Researcher: The target is a winged helix domain-containing protein from Pseudomonadota, or possibly one domain of it: LRACETSTRCRHDPAERGGRRRGAGSGDLYRDPKQRAADTAAQLPPERVERVGAIVNGIRWREQDVAEFLGCYQSEPKSNVVFDPPARALSEAAFIAQATRRGVCLDRRAALLYNARSYFINGEEWPLDRSAKWLPELADQRRMEAKRFVTLSRDPSMTALLHEWYCAGWIRVGNRD

The starting design is a 79-residue minibinder: GKKKLTKEEYIEKMEKFFESLADFLEEKEAERSGDEESAKELRKEVLEFQKEVFKIFEEDEADGEVDEEFFKFLISLFQ

Predicted starting complex, target first:
């Protein structure tokens, strides 16, 4: 068993992705009538959600354990993903100088997720420092503009961590579209 | 880019997800409680849940849209 205090490595298959804005409990439907009827095959019927919810509530798992699993599972790279570490990685100082001019962005193959307690990158779980506002920003935007990097680079723990991710091929210098 | 899952691929993906979840939760429970039998029982409960979820979703079509809605639904259960 790997400890989950400072780092968790999950070798489960990668999650497909989250990212829908709507929850499953959409809908008590009036008779605009696509709702309860099976003609909305993509919409989960409320009674099905209720039945599955009742079964879930009978299982004695802990919410924090499930949240940890999902974060690792959903951020795990798919089995065919290969990251491209830089062949000649910049030193941390050179990386900072480049990022100061060009910003950084997550590699398209990398997943960075977070909740109130942890962040998850490429299947690994780490504690989230509440003062590290840069991390949710990078996760949500998938990039950090040069001006923003300059402002935040006063935090040496941020620049050290981003340099590690750069060396792993998980983050790149520049703002990729 | 619209790779749709067949019914068999959907079932296999769901089984792997729940097997991974069950293994993870068993490990956490055994570590926390020191009671390996209780942890094994939890694992069985999760796998029985997977069987019941499969029955409920058995009629769903195995296309890419169903796959996304299934994962959205699973995530919402743990919110």
């Amino acid at each position: 068993l790997r400890a989950c205090e400072t780092s968790t490595r999950c070798r489960h298959d990668p999650a497909e992705r989250g990212g829908r804005r709507r929850g499953a409990g959409s809908g008590d439907l009036y008779r605009d009538p696509k709702q309860r009827a099976a003609d909305t095959a993509a919409q989960l019927p409320p009674e099905r959600v209720e039945r599955v919810g009742a079964i879930v509530n009978g299982i004695r798992w802990r919410e924090q354990d499930v949240a940890e699993f999902l974060g690792c599972y959903q951020s795990e790279p798919k089995s065919n993903v290969v990251f491209d570490p830089p062949a000649r990685a910049l030193s941390e100082a050179a990386f900072i100088a480049q990022a100061t001019r060009r910003g950084v962005c997550l590699d398209r193959r990398a997943a960075l997720l977070y909740n109130a307690r942890s962040y998850f990158i490429n299947g690994e779980e780490w504690p989230l420092d509440r003062s590290a506002k840069w991390l949710p920003e990078l996760a949500d935007q998938r990039r950090m503009e040069a001006k923003r990097f300059v402002t935040l680079s006063r935090d040496p723990s941020m620049t050290a961590l981003l340099h590690e991710w750069y060396c792993a091929g998980w983050i790149r210098v520049g703002n990729r579209d | 880019g619209k790779k749709k899952l067949t019914k068999e691929e959907y079932i296999e993906k769901m089984e792997k997800f729940f097997e991974s979840l069950a293994d993870f939760l068993e490990e956490k429970e055994a570590e926390r409680s020191g009671d390996e039998e209780s942890a094994k029982e939890l694992r069985k409960e999760v796998l029985e849940f997977q069987k019941e979820v499969f029955k409920i979703f058995e009629e769903d079509e195995a296309d890419g849209e169903v796959d996304e809605e299934f994962f959205k639904f699973l995530i919402s259960l743990f919110q």

Where does it sit?

Modeller: Its three helices cover a hydrophobic patch that includes the target's Val52, Ile55, Val56, Trp61, Val66, Phe69 and Leu70. The target's Arg48, Arg60, Arg62, Asp65 and Glu68 add charges around it. All structures and changes in binding here are predictions, not measurements.

Researcher: The first round is Phe24→Ile, in the binder's first helix. The phenylalanine lies against the target's Asp65, Glu68 and Phe69.

Modeller: Computed binding goes down, and the starting design remains the running best. The variant cannot be placed reliably, so its contacts are unknown. A flat ring may cover this surface better than a short, branched side chain.

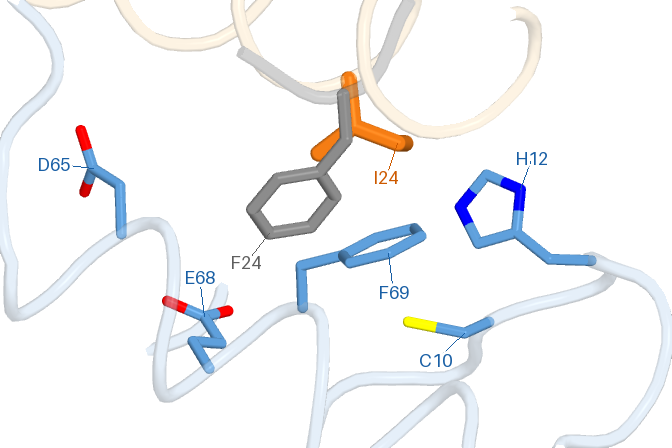
Phe24→Ile near the target's Asp65, Glu68 and Phe69, with the old side chain gray, the new one orange and target residues blue. Throughout, dashed lines are the polar contacts of just the one model drawn; the text goes by what most predictions agree on, which may be fewer bonds.

Researcher: What about Phe49→Leu, in the second helix? That ring touches the target's Val52, Ile55, Val56, Ile59 and Trp61.

Modeller: It is predicted to be beneficial and becomes the running best. Leucine keeps the target's Ile55, Val56 and Ile59 but gives up the others as the binder repositions. Perhaps a smaller hydrophobic group lets the helix settle more comfortably.

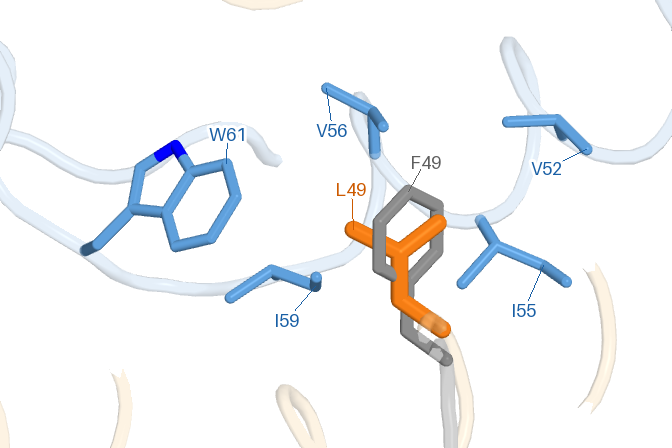
Phe49→Leu with the target's Val52, Ile55, Val56, Ile59 and Trp61.

Researcher: Next is Arg32→Lys, in the first helix. The arginine forms a salt bridge with the target's Asp65 while resting against the like-charged Arg62.

Modeller: It comes out behind in the prediction and is dropped. Lysine keeps the same pairings, and the binder even adds contacts with the target's Trp61 and Tyr73, so the contacts don't explain the loss.

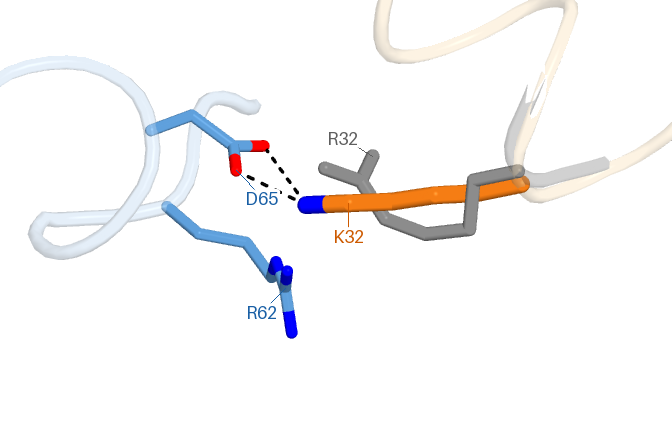
Arg32→Lys beside the target's Arg62 and Asp65.

Researcher: And Arg32→Glu, reversing the charge next to the target's Arg62 and Asp65?

Modeller: Predicted binding is greatly reduced, so arginine stays. Glutamate bridges to the target's Arg62 but puts a negative charge near Asp65. Suiting Asp65 seems to matter more, though the lysine result suggests charge alone is insufficient. Arginine's broad, flat tip may also help.

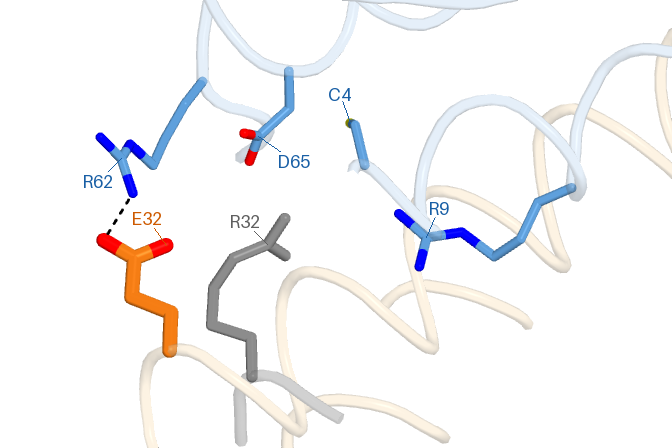
Arg32→Glu with the target's Cys4, Arg9, Arg62 and Asp65.

Researcher: This round pairs Ser20→Arg with Leu25→Met, both in the first helix. The serine touches the target's Phe69, and the leucine its Trp61, Asp65 and Val66.

Modeller: Computed binding goes up, and both edits join the running best. Arginine keeps the Phe69 contact and reaches the target's Glu76 to form a salt bridge. Methionine retains leucine's partners, and the binder's Leu21 now meets the target's Trp61. The added charge pair or the more flexible packing could be responsible, but neither edit is tested alone.

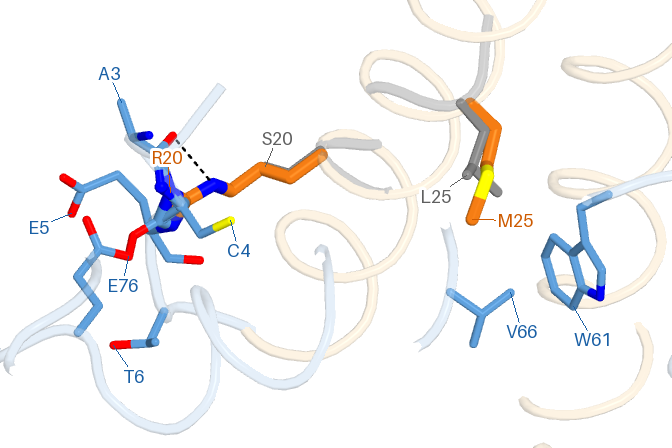
Ser20→Arg and Leu25→Met, with target residues including Trp61, Val66 and Glu76.

Researcher: What does Phe71→Leu do? This third-helix residue only grazes the target's Tyr73.

Modeller: The edit is predicted to be neutral and is not kept. Leucine has no consistent partner on the target, which suggests the ring's light contact contributes little.

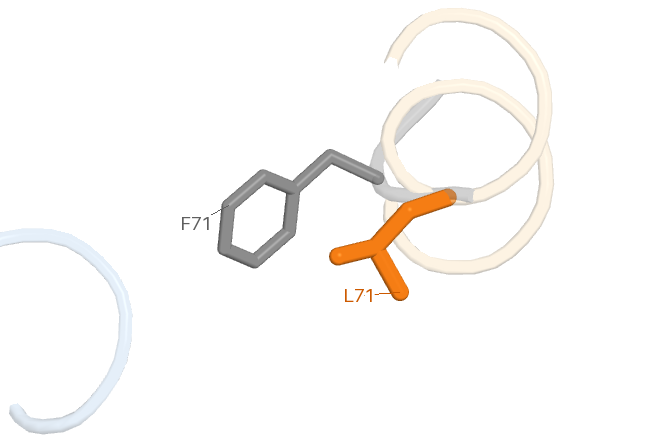
Phe71→Leu, with no target residue near enough to be drawn.

Researcher: Further along that helix comes Phe78→Met. The ring sits against the target's Trp61, Val66 and Leu70.

Modeller: Predicted binding is improved, making this the running best. Methionine holds the same partners. The binder's Ile75 and Gln79 gain contact with the target's Leu70, while its Leu77 draws away from the target's Val52. A flexible chain may fit this hydrophobic spot better than a rigid ring, letting its neighbours approach.

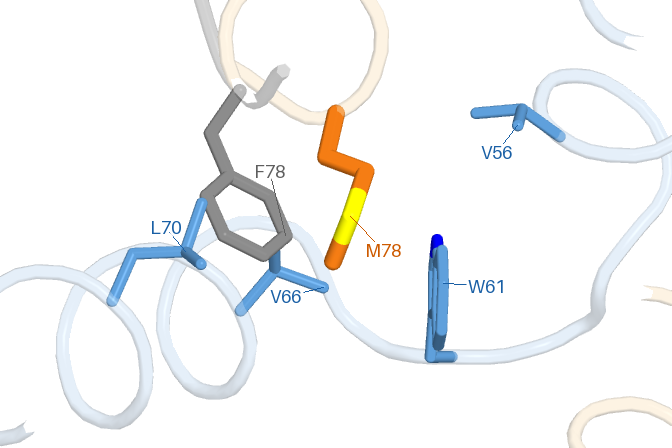
Phe78→Met among the target's Val56, Trp61, Val66 and Leu70.

Researcher: Now take Glu45→Gln with Leu77→Asn. In the second helix, Glu45 touches the target's Ile59 and holds Arg60 by a salt bridge and a hydrogen bond to its backbone. In the third, Leu77 skims the target's Val52, Gly53 and Val56.

Modeller: The pair is predicted to be deleterious, and neither edit is carried forward. Glutamine keeps only the target's Ile59, asparagine leans on Val56, and some packing against Trp61 and Leu70 disappears. Losing the hold on Arg60 is a plausible cause, but this round cannot separate the edits.

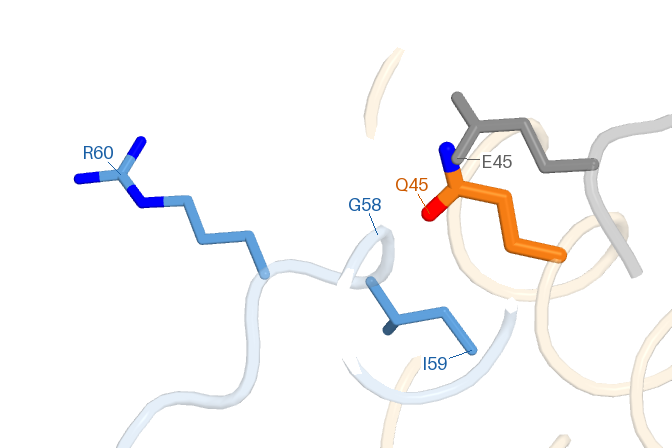
Glu45→Gln, one of the paired edits, with the target's Gly58, Ile59 and Arg60.

Researcher: What if Leu77→Lys is the only edit, at that loose contact with the target's Val52, Gly53 and Val56?

Modeller: Predicted binding is essentially unchanged, so leucine stays. Lysine just brushes the target's Gly53 and Val56, and the binder's Asp60 replaces its Glu59 in pairing with the target's Arg48. Position 77 seems peripheral enough to tolerate a charge.

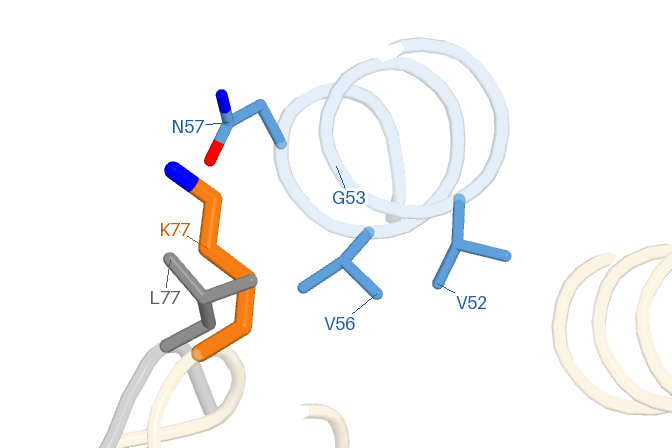
Leu77→Lys near the target's Val52, Gly53, Val56 and Asn57.

Researcher: And Leu77→Asn by itself, replacing the same lightly engaged leucine?

Modeller: It comes out about level in the prediction and is set aside. Asparagine also makes only glancing contact with the target's Gly53 and Val56. This points toward Glu45→Gln as the costly half of the earlier pair.

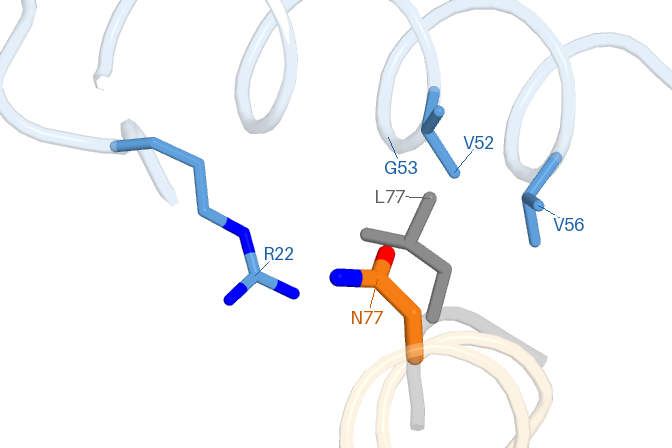
Leu77→Asn with the target's Arg22, Val52, Gly53 and Val56.

Researcher: Next is Val66→Lys, in the binder's third helix. This valine has no lasting contact with the target.

Modeller: Computed binding hardly moves, and the running best stands. Lysine finds no regular partner either, so the position probably lies outside the working interface.

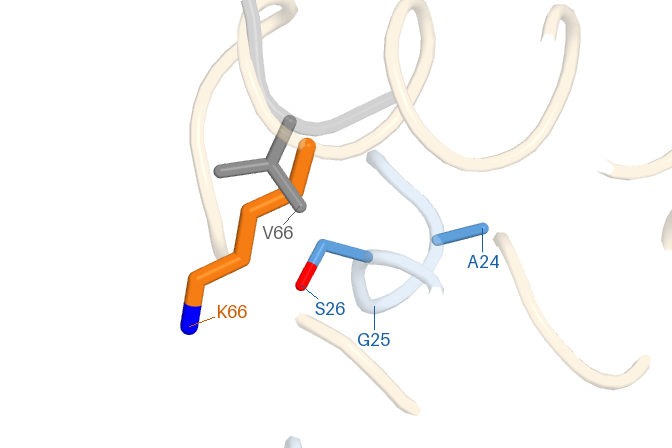
The binder's Val66→Lys near the target's Ala24, Gly25 and Ser26.

Researcher: Suppose Val66→Lys is combined with Glu45→Gln. The binder's valine is unengaged, while its glutamate meets the target's Ile59 and Arg60.

Modeller: That falls far behind in the prediction and is discarded. Glutamine again loses the target's Arg60, and lysine still has no partner. The binder's Leu42 and Val46 leave the target's Trp61, and its Met25 leaves the target's Val66. Since the lysine alone is predicted to be neutral, the glutamine is the likelier cause.

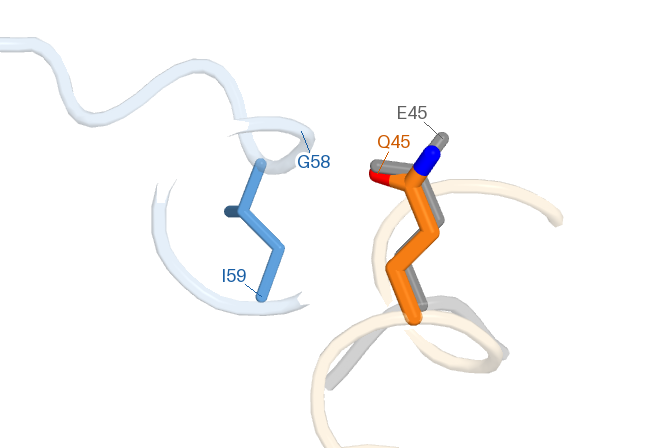
Glu45→Gln, made together with Val66→Lys, beside the target's Gly58 and Ile59.

Researcher: How about Asp60→Thr, in the binder's second helix? In the running best, the aspartate makes no persistent target contact.

Modeller: It is predicted to be neutral and is not adopted. Threonine hydrogen-bonds to the target's Arg48, while the binder's Glu59 switches its salt bridge from Arg48 to the target's Arg51. This edge appears to accept several roughly equivalent polar arrangements.

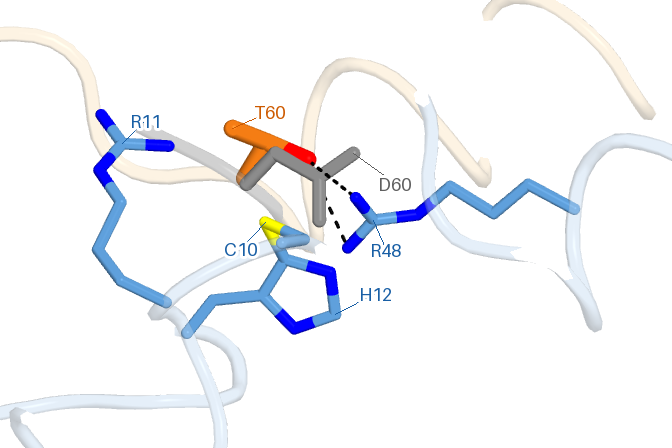
Asp60→Thr with the target's Cys10, Arg11, His12 and Arg48.

Researcher: Another round combines Lys2→Thr and Arg20→Met. Lys2 is in a loop with no settled target partner, and Arg20 touches the target's Phe69 and bridges to Glu76.

Modeller: Computed binding goes down sharply, and both edits are dropped. Threonine remains unengaged. Methionine lies against the target's Phe69 and Tyr73 but cannot form the salt bridge, and other binder residues lose contacts with the target's Ile59, Trp61 and Leu70. The missing Glu76 pairing is the likelier explanation, although neither edit is isolated.

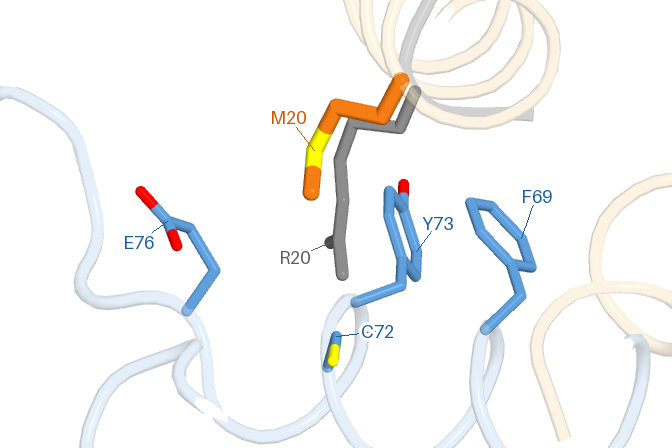
Arg20→Met, made together with Lys2→Thr, near the target's Phe69, Cys72, Tyr73 and Glu76.

Researcher: What happens with Glu45→Gln alone, where the glutamate touches the target's Ile59 and binds both the side chain and backbone of Arg60?

Modeller: It is predicted to be strongly deleterious, so glutamate stays. Glutamine retains Ile59 but loses both links to Arg60. The binder's Leu42 also parts from the target's Trp61, and its Phe17 and Met78 from the target's Leu70. Glutamine is nearly the same size as glutamate, so the negative charge probably anchors this loop and steadies the surrounding packing.

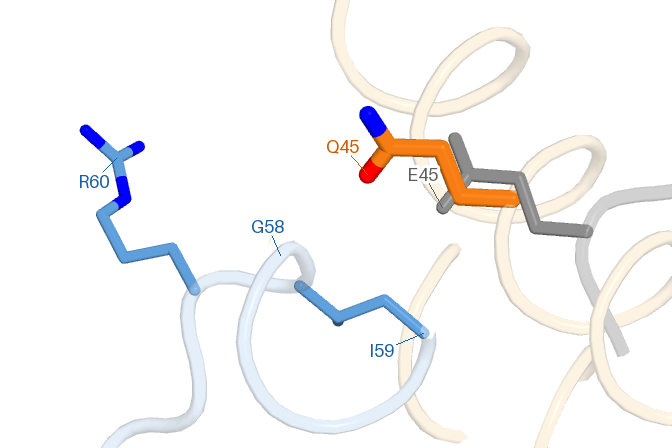
Glu45→Gln alone, with the target's Gly58, Ile59 and Arg60.

Researcher: Which design is best overall?

Modeller: The one carrying Ser20→Arg, Leu25→Met, Phe49→Leu and Phe78→Met. It comes out far ahead of the start in the prediction, with a confidently modelled interface. Its sequence is: GKKKLTKEEYIEKMEKFFERLADFMEEKEAERSGDEESAKELRKEVLELQKEVFKIFEEDEADGEVDEEFFKFLISLMQ

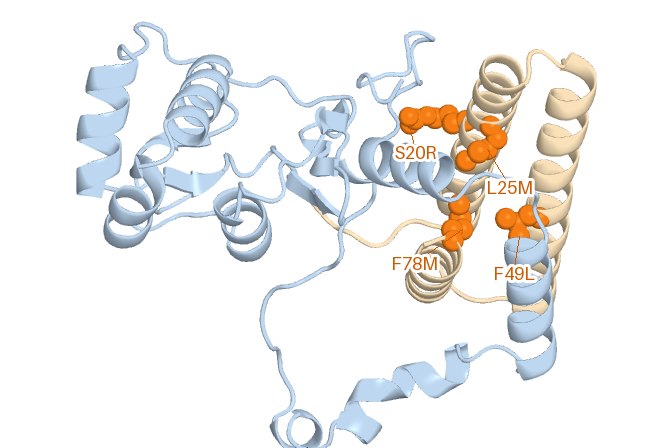
The whole final complex, with the target pale blue, the binder pale orange and the side chains that differ from the start as orange spheres.

Researcher: So what does this target want from a binder?

Modeller: The predictions favor well-fitted hydrophobic packing, where bigger is not always better. They prefer leucine at binder position 49, against the target's Ile55, Val56 and Ile59, and methionine at 78, against its Trp61, Val66 and Leu70. Position 24, by the target's Phe69, does better with phenylalanine than isoleucine. The binder's Phe17, Leu21, Met25, Leu42 and Val46 fill out this surface, though their individual contributions are untested.

Around it, they favor specific charges: most clearly glutamate at 45 for the target's Arg60, and probably arginine at 20 for its Glu76. Arginine is also preferred at 32, near the target's Arg62 and Asp65, although its salt bridge is absent from the final model. Binder positions 60, 66, 71 and 77 tolerate the substitutions tried. The predictions argue against neutralizing Glu45, shortening or reversing the charged side chain at 32, and, less certainly, trading the salt bridge at 20 for hydrophobic contact.